# Designing a minibinder against a Sulfurovum cytochrome C

The starting design is a helical minibinder of 93 residues that lays its second and third helices against a cytochrome C from Sulfurovum sp.

Target sequence: MKNVTKLALTALFGFAMLTTTVDAGSINKGQKIYAEKIKGQCADKTGGDFAVAFKQKEWEDAFKTGNFEVKVKEVCPKIETYKEKWTPHLFEFAYEYAGDTGNEPAC

Starting binder sequence: SQADRLLAGLERLLASGGHSPKKARDIIILIITVKILKGTLRRAMRAHREKLKDKNLSPYERRAVEFQMERIQKAYKKYMDLFEEALRDLQAQ

The predicted pose of the binder on its target:
């Protein structure tokens, strides 16, 4: 039997926080978030090597369908900590430097 | 809708009577919570759809709004599924 009170409180607070406006994504924030929060959970793979794993359309389709975190975990399967607020920024970074772009981040 | 079906089931269970004070409280909490989340979803989706009508929205900003709408809908579905499970557990008591 589930604790109904705990479930209800989790849903109310979690959903309220989720429905607030999320900041527009930023390539620079995404690069910084990757380096600070993801790289160490991704065998120190560079941001460039992370982003080139998929084409722009593949990153975009994952983002639009709510599967961006899944796509990140395909590149970095050992991630233990992932915060949804990182997603818009990580998407813009991955999209800018995707495998079919020819762009290279400064690292 | 899933939420309407869930509310109907919860209200029927509450009306059937014979519940401990704890069980009755749990049913009432779920009813209130589902109603609040349903209203919150409706308001959030309306606000995001209105934002998508802004012609000055950059492609970047548009992607962020669309992503957020998808995340909101997925979270709502997950909570409704959890509440359905809770209803089934309460019915089995």
């Amino acid at each position: 039997m589930k604790n109904v009170t705990k479930l209800a409180l989790t849903a109310l607070f979690g959903f309220a926080m989720l429905t607030t406006t999320v900041d527009a994504g930023s390539i620079n924030k995404g690069q910084k978030i990757y380096a600070e929060k993801i790289k160490g959970q991704c065998a120190d793979k560079t941001g460039g090597d992370f982003a080139v794993a998929f084409k722009q359309k593949e990153w975009e389709d994952a983002f639009k369908t709510g599967n961006f975190e899944v796509k990140v975990k395909e590149v970095c399967p050992k991630i233990e900590t992932y915060k949804e607020k990182w997603t818009p920024h990580l998407f813009e970074f991955a999209y800018e430097y995707a495998g079919d772009t020819g762009n290279e981040p400064a690292c | 809708s899933q939420a309407d079906r869930l509310l109907a089931g919860l209200e029927r269970l509450l009306a059937s009577g014979g519940h401990s004070p704890k069980k009755a409280r749990d049913i009432i909490i779920l009813i209130i919570t589902v109603k609040i989340l349903k209203g919150t979803l409706r308001r959030a989706m309306r606000a995001h759809r209105e934002k998508l009508k802004d012609k000055n929205l950059s492609p970047y900003e548009r992607r962020a709004v669309e992503f957020q709408m998808e995340r909101i809908q997925k979270a709502y579905k997950k909570y409704m599924d959890l509440f359905e499970e809770a209803l089934r557990d309460l019915q089995a008591q």

The binder grips the target's hydrophobic N-terminal helix from Val4 to Thr19, with binder Leu37, Leu41, Ile72, Ala75 and Tyr76 gathered around target Phe15. The start of the binder's third helix reaches another patch, which includes target Phe63, Glu84, Phe91 and Glu92.

All structures here, and all verdicts on binding, come from computation rather than measurement. Each variant is compared with the running best, initially the starting design.

## 1. L82E

Binder Leu82, in the third helix, rests against target Leu7. What happens if it becomes a charged glutamate?

Binding is predicted to stay about the same. Glu82 still touches Leu7, perhaps through the nonpolar stem of its side chain.

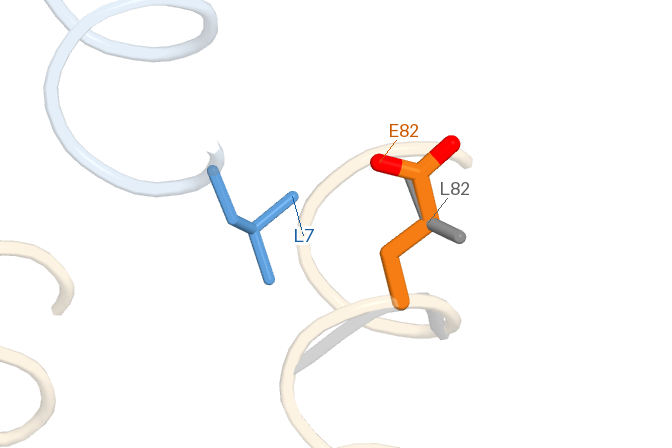
L82E beside target Leu7, with the old binder overlaid on the new pose, the old side chain gray, the new one orange and target residues blue. Throughout, dashed lines are the polar contacts of just the one model drawn; a bond that most other predictions lack is treated as absent in the text.

## 2. E66Q

Binder Glu66 has no lasting contact with the target. Does removing its charge matter?

The mutation is computed to be neutral. Gln66 finds no steady partner either, so the target probably senses little difference.

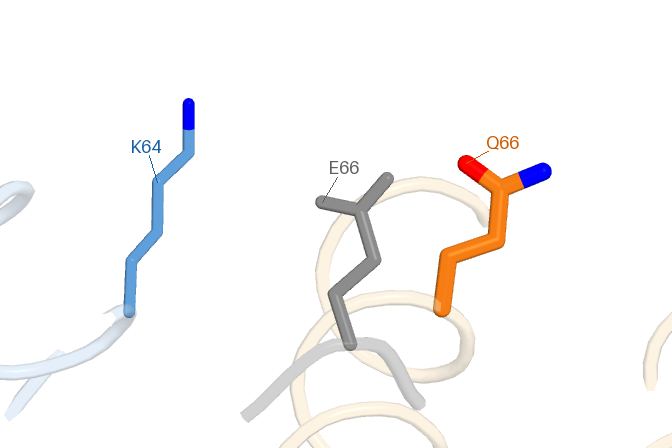
E66Q, shown with target Lys64.

## 3. I72Y

Binder Ile72 sits in the third helix against target Phe15, Leu18 and Thr19. How does a larger, aromatic side chain fare here?

It is predicted to weaken binding. The variant cannot be placed reliably on the target, so its contacts are uncertain. One plausible reading is that tyrosine is too bulky for this space.

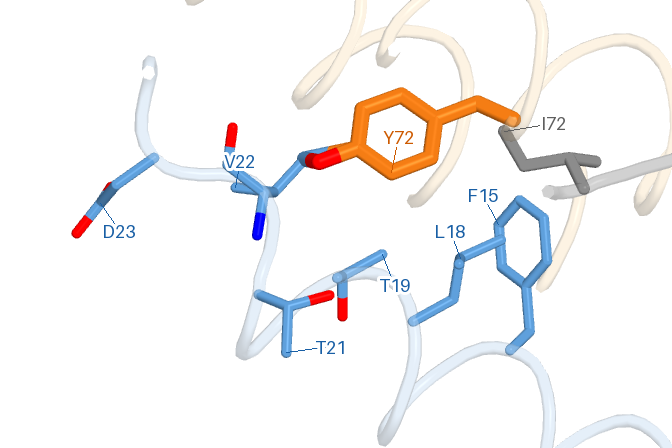
I72Y, with target Phe15, Leu18, Thr19 and the following loop.

## 4. L90K

Near the binder's C-terminus, Leu90 makes no consistent target contact. What does a lysine do there?

Predicted binding hardly moves. Lys90 only grazes target Val4, and although binder Gln68 gains a hydrogen bond to target Thr21, the starting design remains the running best.

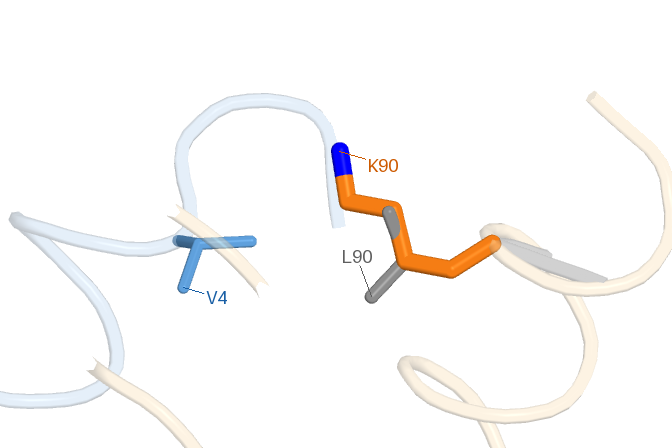
L90K near target Val4, with the old binder overlaid on the new pose.

## 5. A64F

Binder Ala64 just brushes target Ala24 and Phe63. What comes of putting a phenyl ring in place of its methyl group?

The change is computed to make little difference. Phe64 lies against the target loop at Val22, Asp23 and Ala24, but added contact need not mean added affinity, and the mutation is not kept.

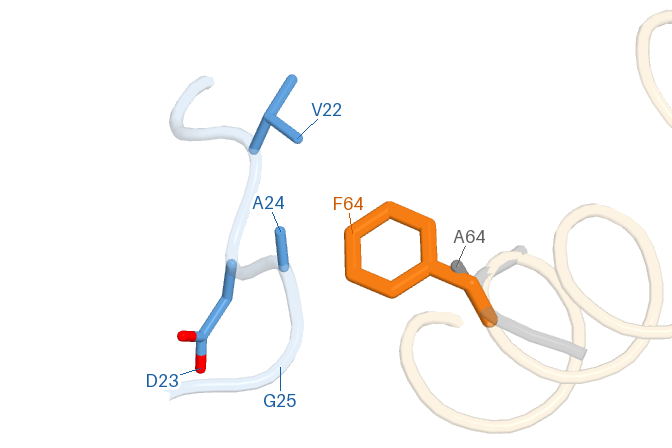
A64F at target Val22, Asp23, Ala24 and Gly25, with the old binder overlaid on the new pose.

## 6. E85W

Binder Glu85, late in the third helix, does not steadily engage the target. Does tryptophan change the picture?

Binding is predicted to be essentially unchanged. Trp85 has no regular partner either, and a new contact between binder Asp89 and target Met1 brings no evident benefit.

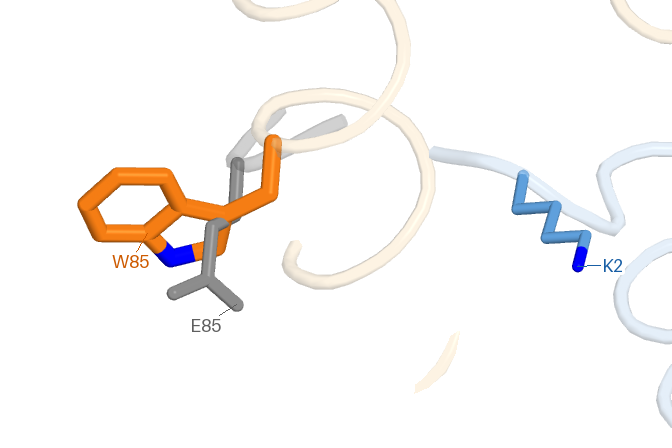
E85W, shown with target Lys2.

## 7. Y60Q

At the start of the third helix, binder Tyr60 leans on target Glu92. How does a slimmer, flexible glutamine compare?

It is predicted to strengthen binding, and this variant becomes the running best. Gln60 hydrogen-bonds to Glu92 and touches target Ile27. Binder Phe67 also gains contact with target Tyr95, and binder Arg71 with target Phe63. An amide is a natural hydrogen-bond donor for a carboxylate, and losing the ring may let the helix settle more closely.

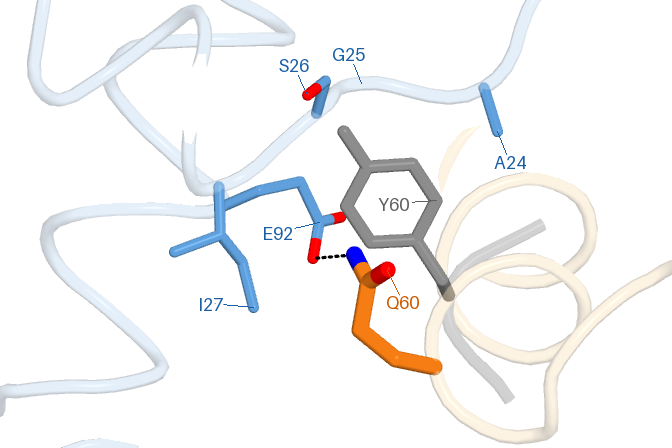
Y60Q, with target Ala24 through Ile27 and Glu92.

## 8. Y76I

Binder Tyr76 presses against target Phe15. What if isoleucine takes its place?

The mutation is computed to be unfavorable. Ile76 still reaches Phe15, but binder Thr40 loses contact with target Thr19. The broad aromatic ring probably supports this cluster in a way that a shorter, branched side chain cannot.

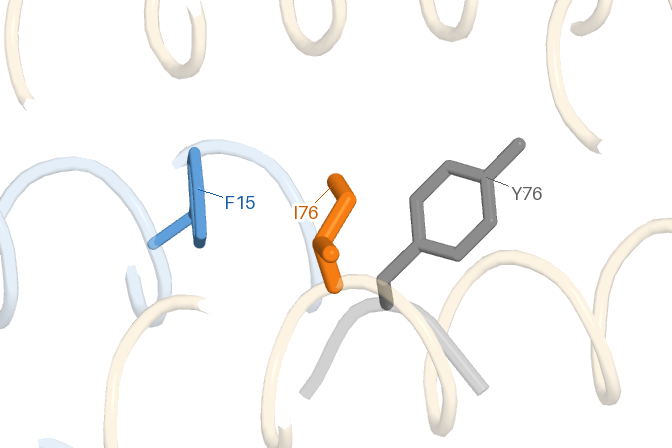
Y76I beside target Phe15.

## 9. L41Y

Binder Leu41 meets the same Phe15 from the second helix. What does a tyrosine do on this side?

It is predicted to diminish binding. Tyr41 keeps the Phe15 contact and binder Glu61 picks up target Ala24. However, binder Gln60 loses its hydrogen bond to target Glu92, and binder Phe67 parts from target Glu60 and Tyr95. The extra bulk may shift the binder enough to disturb that patch.

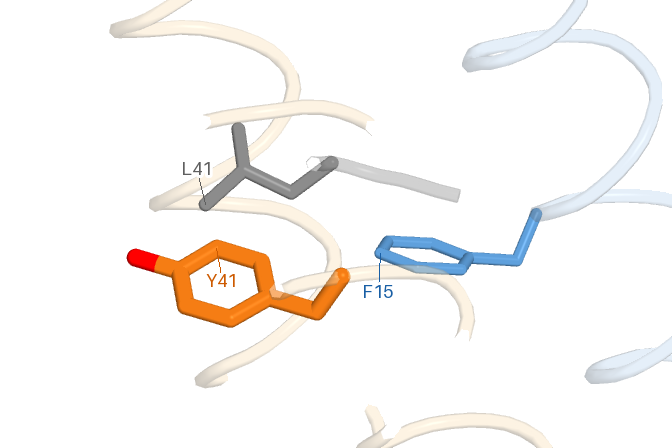
L41Y beside target Phe15.

## 10. I29V

Binder Ile29, in the second helix, contacts target Val4. Does trimming one carbon make a difference?

Binding is predicted to hold roughly steady. Val29 only skims target Val4 and Ala8, which suggests that close packing here contributes little. The running best keeps isoleucine.

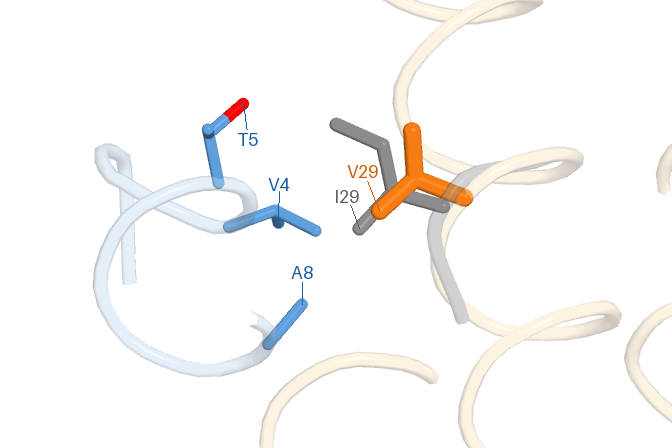
I29V, with target Val4, Thr5 and Ala8.

## 11. Q60K

Binder Gln60 touches target Ile27 and hydrogen-bonds to target Glu92. How does a positive lysine fare beside that acid?

The swap is computed to be unfavorable. The pose shifts, and Lys60 holds no steady contact. Binder Arg63 loses its salt bridge to Glu92 and its contact with target Tyr95, while binder Ala64 also leaves Glu92. A second positive charge so near Arg63 may unsettle the arrangement.

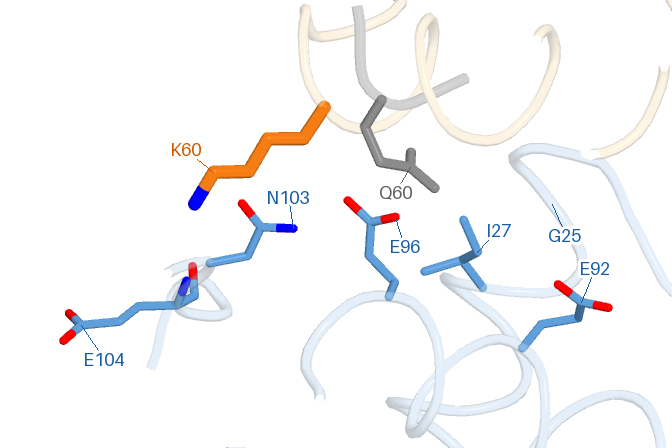
Q60K, with target Gly25, Ile27, Glu92, Glu96, Asn103 and Glu104.

## 12. A64K

In the running best, binder Ala64 sits against target Ala24 and Glu92. What follows from placing a lysine here?

This variant is predicted to weaken binding. Lys64 does form a salt bridge with Glu92, but binder Gln60 and Arg63 lose their bonds to that acid, and Arg63 leaves target Tyr95. The long side chain appears to displace existing partners, so a new salt bridge can be a net loss.

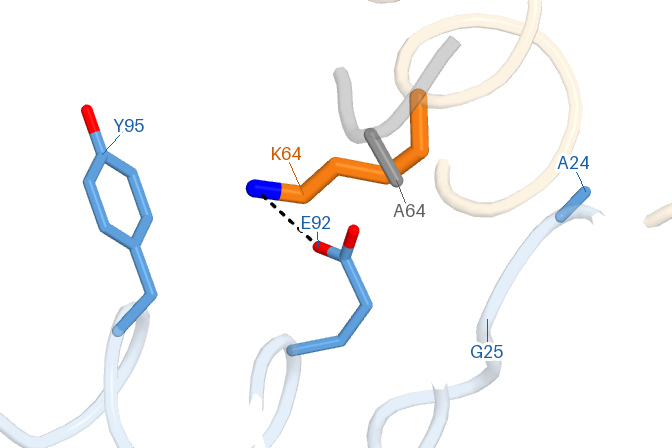
A64K, with target Ala24, Gly25, Glu92 and Tyr95.

## 13. I72A

Binder Ile72 still lies against target Phe15, Leu18 and Thr19. What happens when it is cut back to alanine?

The mutation is predicted to boost binding, and it joins Y60Q in the running best. Ala72 makes only glancing contact with Phe15 and Leu18. Binder Glu61 gains target Ala24 and binder Arg63 gains target Phe63, while binder His48 leaves target Val22. Binder Gln60 gives up Ile27 and now rests on Glu92 without the hydrogen bond.

These exchanges do not clearly explain the gain. Taken with the tyrosine result, they suggest a crowded position where a small, helix-favoring residue lets the binder seat better.

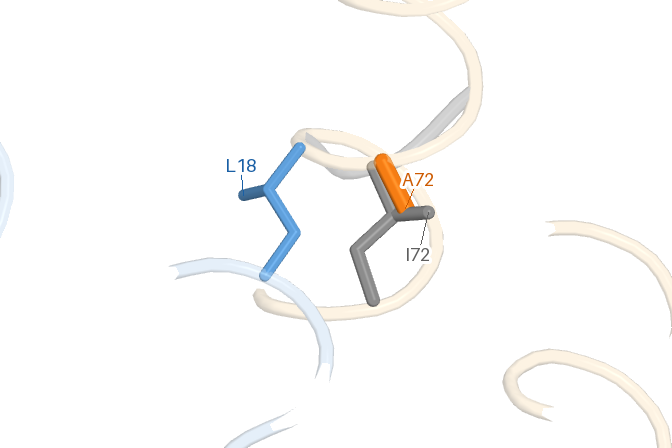
I72A near target Leu18, with the old binder overlaid on the new pose.

## 14. E70M

Binder Glu70, in the third helix, has only a faint contact with target Gly66. How does methionine do in its place?

It is computed to be favorable, and E70M is carried forward too. Met70 settles against target Lys64 and Gly66. Its flexible, nonpolar chain can probably cover this helix end without the cost of drawing a charge out of water.

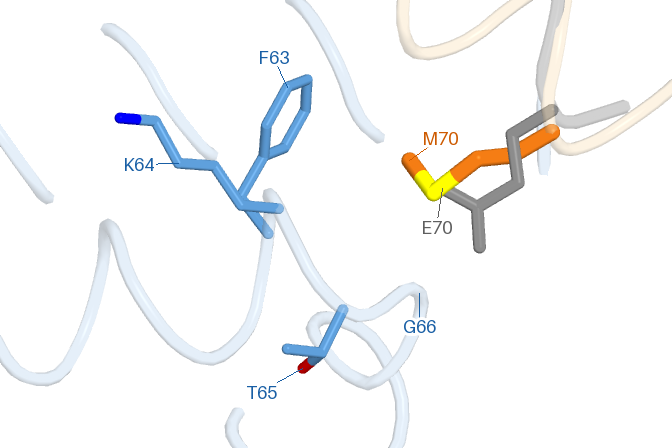
E70M, with target Phe63, Lys64, Thr65 and Gly66.

## 15. A64F

Binder Ala64 now lightly touches the target loop from Val22 to Gly25. What does phenylalanine do in the present running best?

This time it is predicted to weaken binding sharply. Phe64 contacts target Val22, Ala24 and Pro88, but binder Gln68 and Arg71 lose target Leu18, and Gln68 loses its hydrogen bond to the backbone of target Thr20.

The same mutation was neutral in the starting design. The binder may now sit in a way that leaves no room for the ring, though which intervening mutation is responsible is unknown.

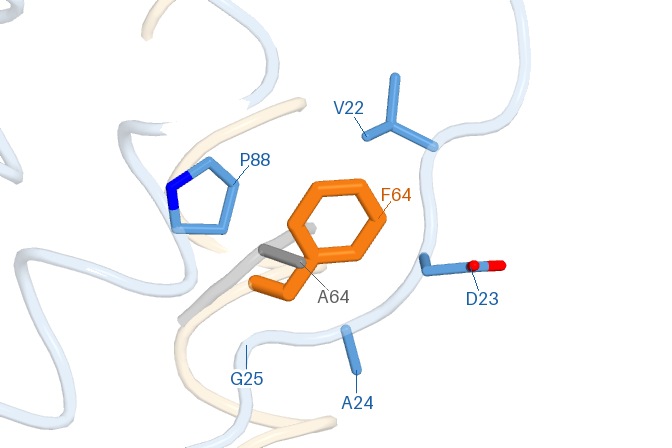
A64F, with target Val22 through Gly25 and Pro88.

## 16. L82D

Binder Leu82 continues to touch target Leu7. What about aspartate, a shorter acid than glutamate?

Predicted binding is much as before, and leucine stays. Asp82 maintains the Leu7 contact. Since both acids are tolerated, this position probably lies at the rim, where a charge can remain in water.

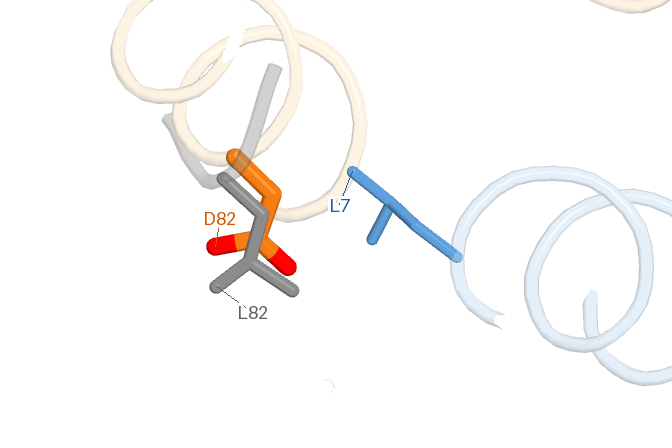
L82D beside target Leu7.

## 17. A75W

Binder Ala75 faces target Phe15. What does the largest side chain do here?

The result is computed to be about even, and the mutation is not retained. Trp75 spreads over target Ala11, Gly14, Met17 and Leu18. Binder Thr40 and Leu41 gain Leu18, and binder Gln68 hydrogen-bonds to the Met17 backbone. Meanwhile binder Ile29 loses target Val4, and binder Leu37 loses target Leu12 and Phe15. The gains and losses seem to cancel.

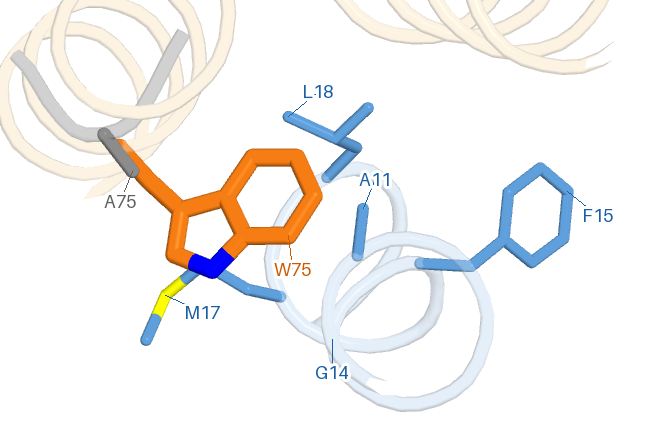
A75W, with target Ala11, Gly14, Phe15, Met17 and Leu18.

## 18. M70A

Binder Met70 lies against target Lys64 and Gly66. What if it is shortened to alanine?

The mutation is predicted to diminish binding. Ala70 has no steady contact with the target. Like glutamate, alanine falls short of methionine, which suggests that this position needs nonpolar reach as well as freedom from charge.

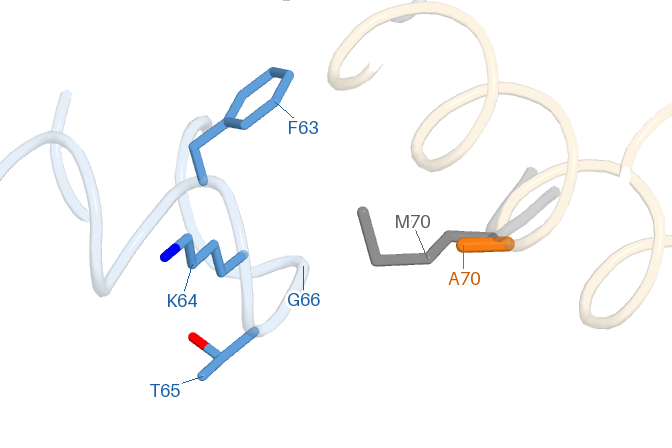
M70A, with target Phe63, Lys64, Thr65 and Gly66.

## What this target wants from a binder

The best design overall is variant 14, carrying Y60Q, E70M and I72A. It is predicted to bind far more strongly than the starting design, and its interface is modelled with confidence.

Final binder sequence: SQADRLLAGLERLLASGGHSPKKARDIIILIITVKILKGTLRRAMRAHREKLKDKNLSPQERRAVEFQMMRAQKAYKKYMDLFEEALRDLQAQ

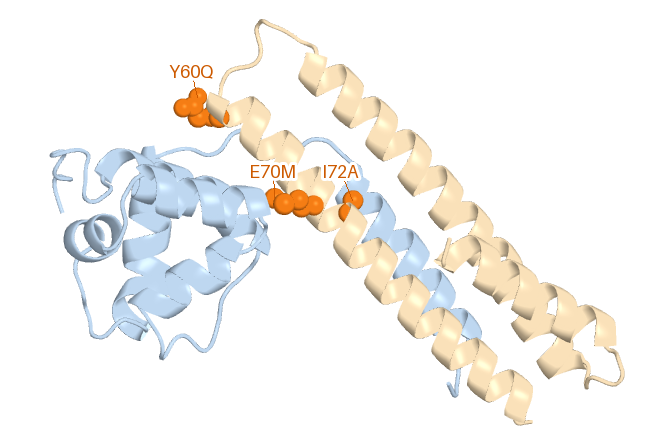
The final complex, with the target pale blue, the binder pale orange and the side chains that differ from the start as orange spheres.

The predictions favor a largely hydrophobic cradle for the target's N-terminal helix. Binder Thr33, Ile36, Leu37, Tyr79 and Phe83 line it, while Thr40, Leu41, Ala75 and Tyr76 help enclose target Phe15. Among the residues tested, they prefer leucine to tyrosine at binder position 41, tyrosine to isoleucine at 76, and a small alanine at 72.

On the other patch, they favor a neutral, polar glutamine at binder position 60 and a long, nonpolar methionine at 70, with alanine leaving room at 64. The modelled interface also has binder Arg63 paired with target Glu92, and binder Arg71 and Lys74 with target Glu84. Binder Phe67 lies on target Phe63 and Pro88, and binder Gln68 bonds to the backbone of target Leu18 and Thr20. These supporting residues were not themselves varied.

Binder positions 29, 66, 75, 82, 85 and 90 accept the substitutions tried with no clear predicted gain. The predictions argue against aromatic bulk at 41 or 72, or at 64 in the final design, and against lysine at 60 or 64, however inviting the target's Glu92 looks.